# Side-chain choices for a minibinder against a Galbibacter antitoxin protein

The target was an antitoxin Xre/MbcA/ParS toxin-binding domain-containing protein from Galbibacter, possibly just one domain of it. Its binding site combined helical surfaces, carrying both hydrophobic and charged side chains, with the N-terminus and a short loop.

Target sequence: MNKELKELYLYGYKVFGDKTKFHLWLESKSSDLNGQTPASFLIKPYGIAILIGVLKKKEKNNQDIF

Starting minibinder, 86 residues: SLRALLDAFEAAIARERMSEPDRELANLQRSVAREVVEIPDPSEDTKSYARFLLRFFKRHVESRPQHSPVDRAFLAMADPLLAALN

Computed backbone of the complex, before any changes:
Amino acid sequence: MNKELKELYLYGYKVFGDKTKFHLWLESKSSDLNGQTPASFLIKPYGIAILIGVLKKKEKNNQDIF
Amino acid sequence: SLRALLDAFEAAIARERMSEPDRELANLQRSVAREVVEIPDPSEDTKSYARFLLRFFKRHVESRPQHSPVDRAFLAMADPLLAALN
Repeated sequence: MNKELKELYLYGYKVFGDKTKFHLWLESKSSDLNGQTPASFLIKPYGIAILIGVLKKKEKNNQDIF
Repeated sequence: SLRALLDAFEAAIARERMSEPDRELANLQRSVAREVVEIPDPSEDTKSYARFLLRFFKRHVESRPQHSPVDRAFLAMADPLLAALN
């Protein structure tokens, strides 16, 4: 498996707690991405790295706020 | 067979001139397809991400206005791969 893709899935499961919630996030329009779906970034230059960054930010916010 | 479909897909990649974005897509498609074909008895986690990514790639390729030989080879392989994951 591609190394960045593996890291994306590790952080996705960490943030959302289950595969269904993570996959729903991937398919849902996100304000963090100007209304684009995270899945649309899978094929963009640096897109997977951008998604990992978004998930890392969400992990920190979840720990501190909810 | 899934091996024959994967071989045809990889042969199409080897023959086709592609833009950098198209080559990146083909590389991701190949990586996921190899996981399905080459790993016996994949874990539930592997099956889960492979199903998601194969469905995403299929929808993406289907939405393209024209299909390259690589696109056609991927589409021929996609549903058999998904069936193998069920």

All structures and binding outcomes here came from computation, and none were measured. A script chose the substitutions, and each candidate was built on and compared with the working design, meaning the best one so far.

## 1. R59Y

R59, on binder helix 3, formed a salt bridge with target E27. What R59Y did to predicted binding was weaken it. The candidate could not be placed reliably on the target, so its contacts were unknown, but losing the positive charge opposite E27 was a plausible cause.

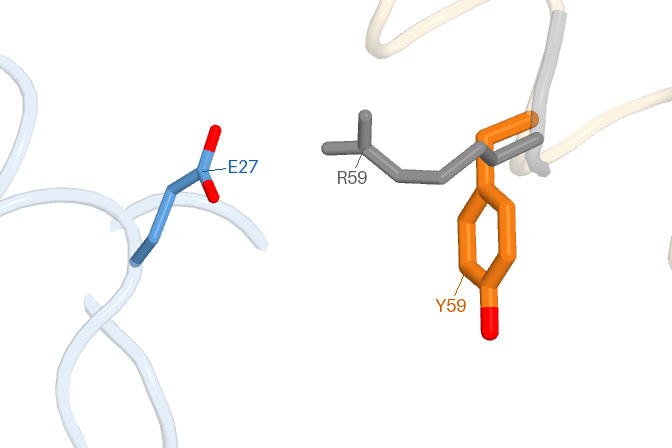
R59Y beside target E27, with the old side chain in gray, the new one in orange and the target in blue. Dashes in these pictures mark polar contacts in a single prediction; the text follows the consensus of the predictions, so the two can differ.

## 2. F52G and F56L

On binder helix 3, F52 lay against target H23, L26 and E27, while F56 touched target A39 and L42. Together, F52G and F56L underperformed the working design in the prediction. No trustworthy binding geometry emerged. Glycine removes the side chain and tends to destabilize helices, which made F52G the likelier culprit, though the pair did not isolate it.

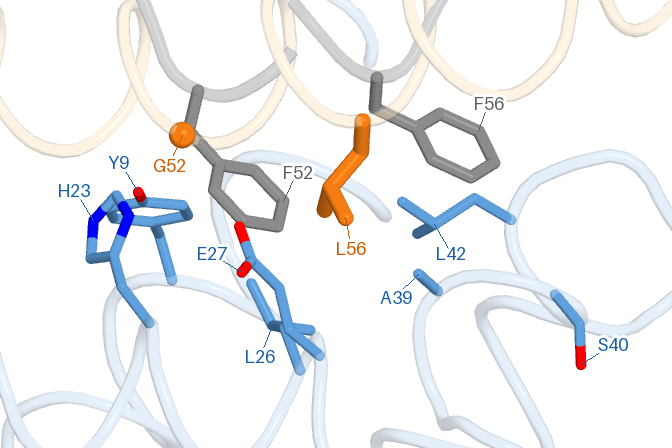
F52G and F56L, with target residues including H23, L26, E27, A39 and L42.

## 3. D45E and F52T

Binder D45 touched target Y13 and paired with K19, and binder F52 covered the patch around target L26. With D45E and F52T tried together, modelled binding dropped. The arrangement of the complex was uncertain. Glutamate kept the charge, whereas small, branched threonine probably could not replace a phenyl ring, but either change could have contributed.

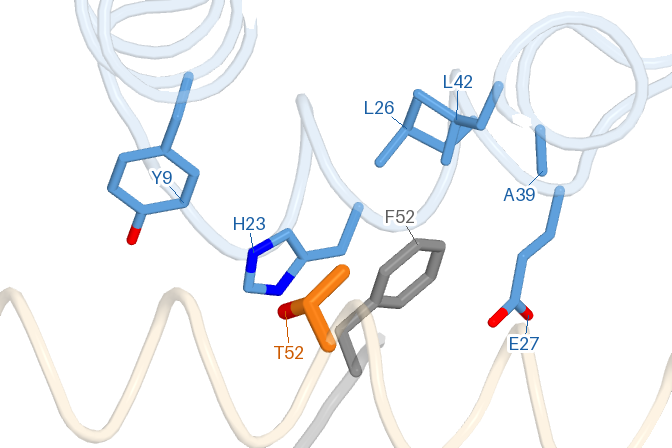
F52T, with target residues including H23, L26 and E27.

## 4. F52L

This time the binder's ring against target H23, L26 and E27 was replaced alone. Compared with the working design, F52L produced looser predicted binding. Its placement was again unreliable. Since leucine is hydrophobic and comfortable in helices, the patch seemed to need the size or flat face of phenylalanine.

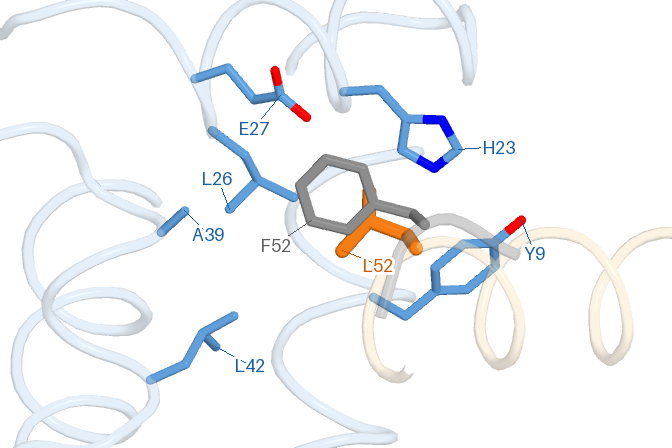
F52L, with the target surface around H23, L26 and E27.

## 5. E35D

E35, on binder helix 2, had no consistent contact with the target. As a result of E35D, predicted affinity was gained. D35 rested against target M1 and hydrogen-bonded to its backbone, while binder L28 picked up a contact with target L5. The shorter side chain probably held its carboxylate at a better distance from the N-terminus. E35D was carried forward.

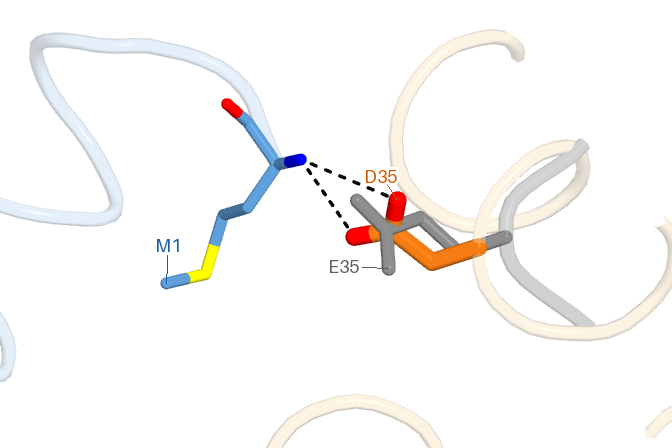
E35D beside target M1.

## 6. E24Y and L25W

On binder helix 2, E24 only grazed target P45, and L25 hardly reached target I43. Under E24Y and L25W, computed affinity went down. Y24 made contact with target K44 and W25 with I43, so the contacts alone did not explain the decline. The two bulky rings may have fitted awkwardly.

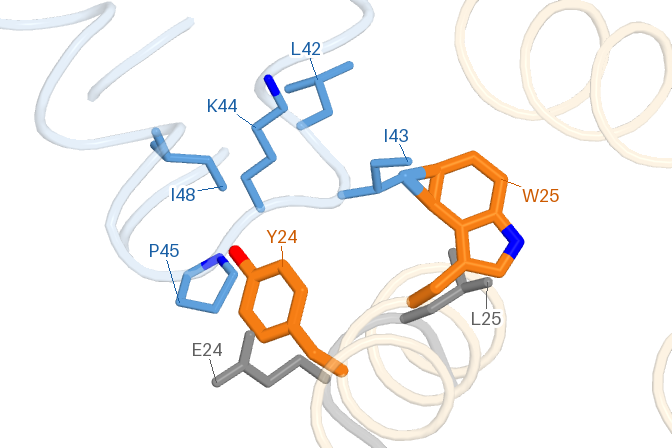
E24Y and L25W, with target L42, I43, K44, P45 and I48.

## 7. R59A

Binder R59 still paired with target E27 in the working design. The predicted effect of R59A was to weaken binding. Alanine made no lasting contact with the target. A small replacement had now fared poorly as well as a large one, pointing to the missing salt bridge more than to crowding.

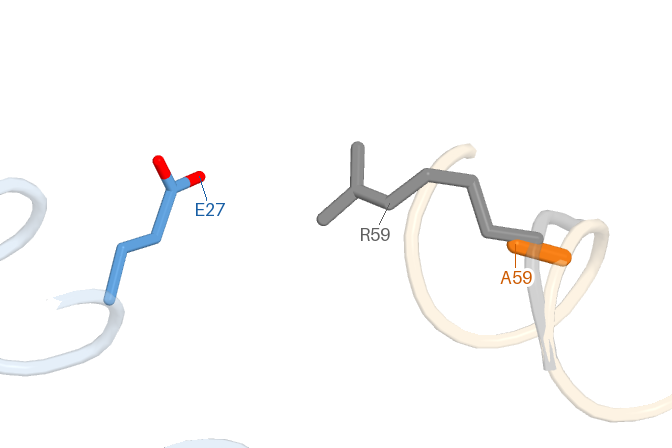
R59A beside target E27.

## 8. R59N

R59N exchanged the same binder arginine, the partner of target E27, for a neutral amide. This candidate fell far short of the working design in predicted binding. It had no dependable placement. Polarity apparently could not stand in for arginine's charge and reach, although why asparagine cost more than alanine remained unclear.

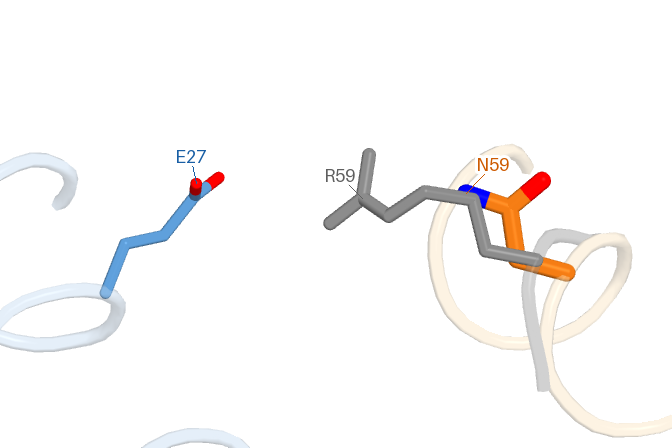
R59N beside target E27.

## 9. S31H

S31, on binder helix 2, touched target N2 and hydrogen-bonded to its backbone. When S31H was tried, modelled binding dropped sharply. Histidine still touched N2 but lacked the hydrogen bond. Target M1 also lost its backbone bond to binder D35 and its contact with binder Y49, suggesting that the larger ring displaced the target's N-terminus.

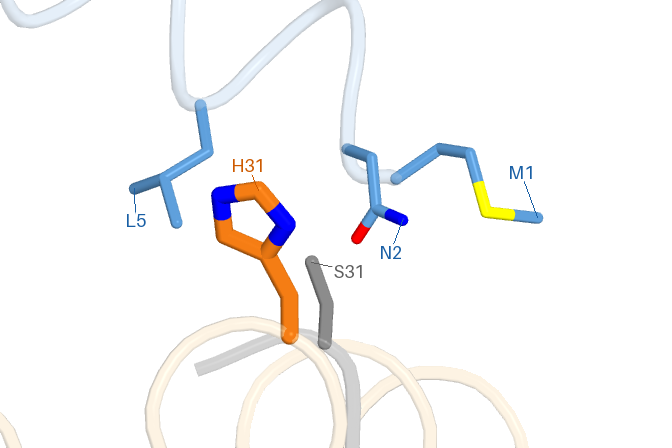
S31H, with target M1, N2 and L5.

## 10. L25F and D45A

Binder L25 brushed target I43, and binder D45 formed a salt bridge with target K19. Relative to the working design, L25F with D45A gave looser computed binding. F25 settled against I43, but binder F56 lost its contact there, and A45 merely skimmed target Y13. The lost charge pair, competition for I43, or both could have been responsible.

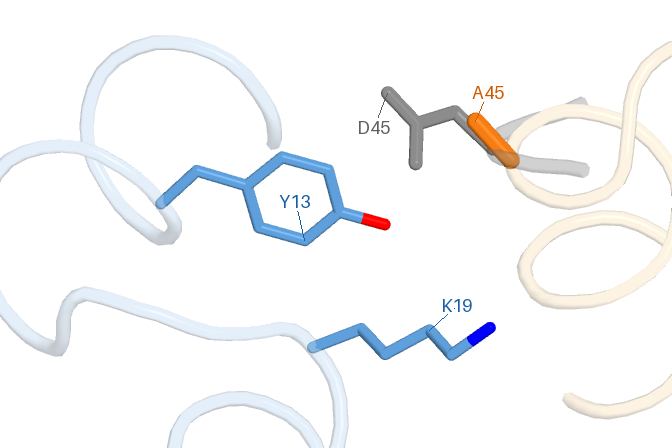
D45A, with target Y13 and K19.

## 11. S31Q

Binder S31 sat against target N2, hydrogen-bonded to its backbone. With S31Q, a great deal of predicted affinity was lost. The complex was too uncertain for contacts to be read. Glutamine and histidine can both form hydrogen bonds, so their shared outcome suggested that serine's small size mattered here.

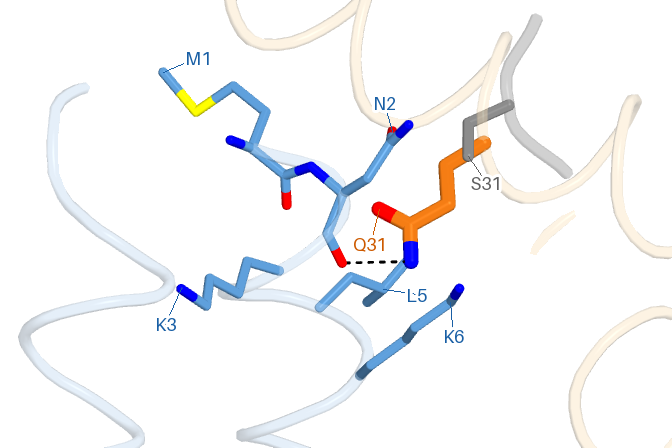
S31Q, with target M1, N2, K3, L5 and K6.

## 12. S48E

S48, on binder helix 3, leaned on target K19. Under S48E, expected affinity went down. Glutamate kept that contact without forming a salt bridge, leaving no clear explanation. One possibility was repulsion from nearby binder D45, which already paired with the lysine.

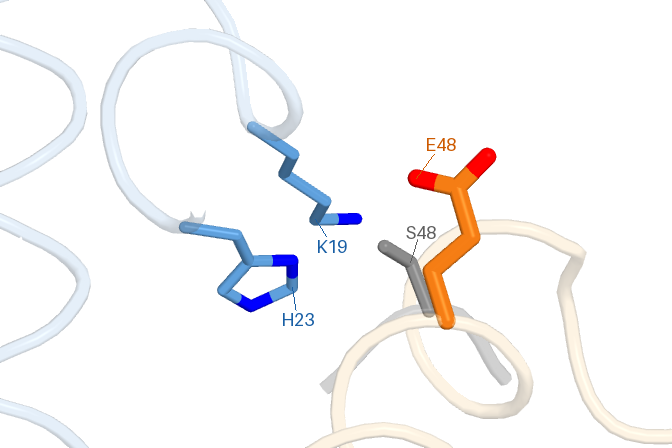
S48E, with target K19 and H23.

## 13. E24H

Binder E24 made only a glancing contact with target P45. What E24H did to predicted binding was strengthen it greatly. Histidine hydrogen-bonded to the backbone of target L42 and K44 and lay against I43. Its ring can donate hydrogen bonds, unlike a charged glutamate, which probably suited the exposed backbone where the target helix gave way to a loop. E24H joined E35D in the working design.

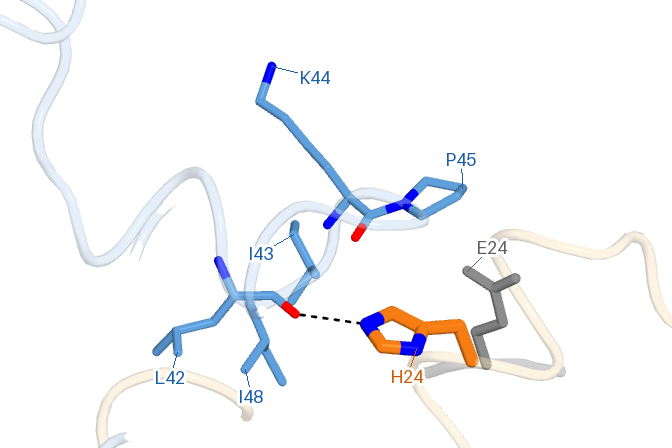
E24H, with target L42, I43, K44, P45 and I48.

## 14. F56V

Binder F56 now touched target A39, L42 and I43. The F56V candidate roughly matched the working design in predicted binding. Valine retained only A39, but binder H24 gained contacts with target K44 and P45, and binder L25 with I43. These may have offset the loss of the ring. The working design kept F56.

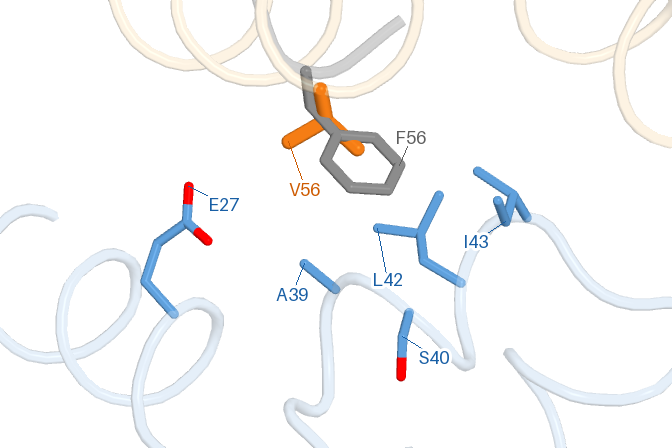
F56V, with target residues including A39, L42 and I43.

## 15. Y49E and F56L

Binder Y49 rested on target M1 and Y9, and binder F56 on target A39, L42 and I43. With Y49E and F56L tried together, modelled binding rose. E49 kept the Y9 contact and hydrogen-bonded to target Y13, while L56 preserved the phenylalanine's partners. Binder E20 also reached target P45, and binder H24 added packing against K44 and P45. The new hydrogen bond and a closer fit at the loop may both have helped, so neither substitution could take sole credit. Both were carried forward.

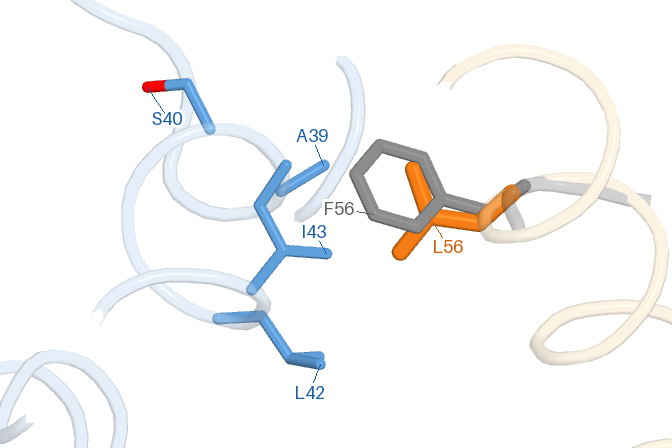
F56L, with target A39, S40, L42 and I43.

## 16. H24Y and E49L

Binder H24 bonded to the backbone of target L42 and K44 and touched I43 through P45, while binder E49 touched target Y9 and bonded to Y13. Compared with the working design, H24Y with E49L produced much looser predicted binding. Y24 kept the packing and L49 touched target M1 and Y9, but the hydrogen bonds at both positions vanished. Binder E20, S31 and L53 also lost contact with target P45, M1 and Y9, respectively. Packing apparently could not replace the polar interactions, though each substitution's share was unresolved.

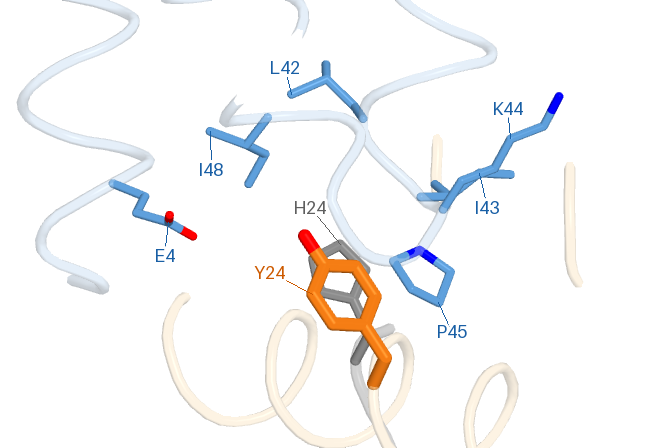
H24Y, with target residues including L42, I43, K44 and P45.

## The final design and what the predictions favored

The best design was candidate 15, carrying E24H, E35D, Y49E and F56L. Its predicted binding ranked far above that of the start, and its interface was modelled with confidence.

Final sequence: SLRALLDAFEAAIARERMSEPDRHLANLQRSVARDVVEIPDPSEDTKSEARFLLRLFKRHVESRPQHSPVDRAFLAMADPLLAALN

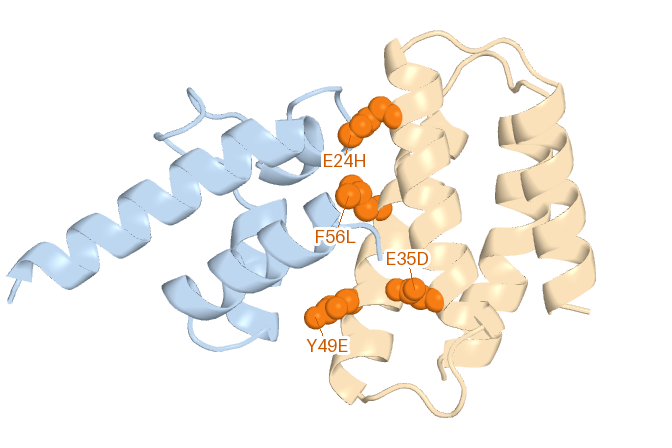
The final complex, with the target in pale blue, the binder in pale orange and the side chains that differ from the start as orange spheres.

On binder helix 2, the predictions favored compact polar side chains that could hydrogen-bond to the target's backbone: histidine at 24 for L42 and K44, serine at 31 for N2, and aspartate at 35 for M1.

On helix 3, they favored a hydrophobic center with charged flanks. Position 52 did best as phenylalanine, against target H23, L26 and E27, while 56 tolerated valine and ended as leucine. Arginine at 59 paired with target E27. Aspartate at 45 and glutamate at 49 appeared to suit target K19 and Y13, although those positions were only changed alongside others. Binder L28, L53 and F57 added hydrophobic packing but were never varied.

The changes to avoid, by these predictions, were enlarging S31, shrinking F52, removing the charge of R59 and placing glutamate at 48. Candidates with tyrosine at 24 or an aromatic ring at 25 also ranked lower, always with a second substitution present. Overall, the modelled site favored side chains of the right length and polarity over added bulk.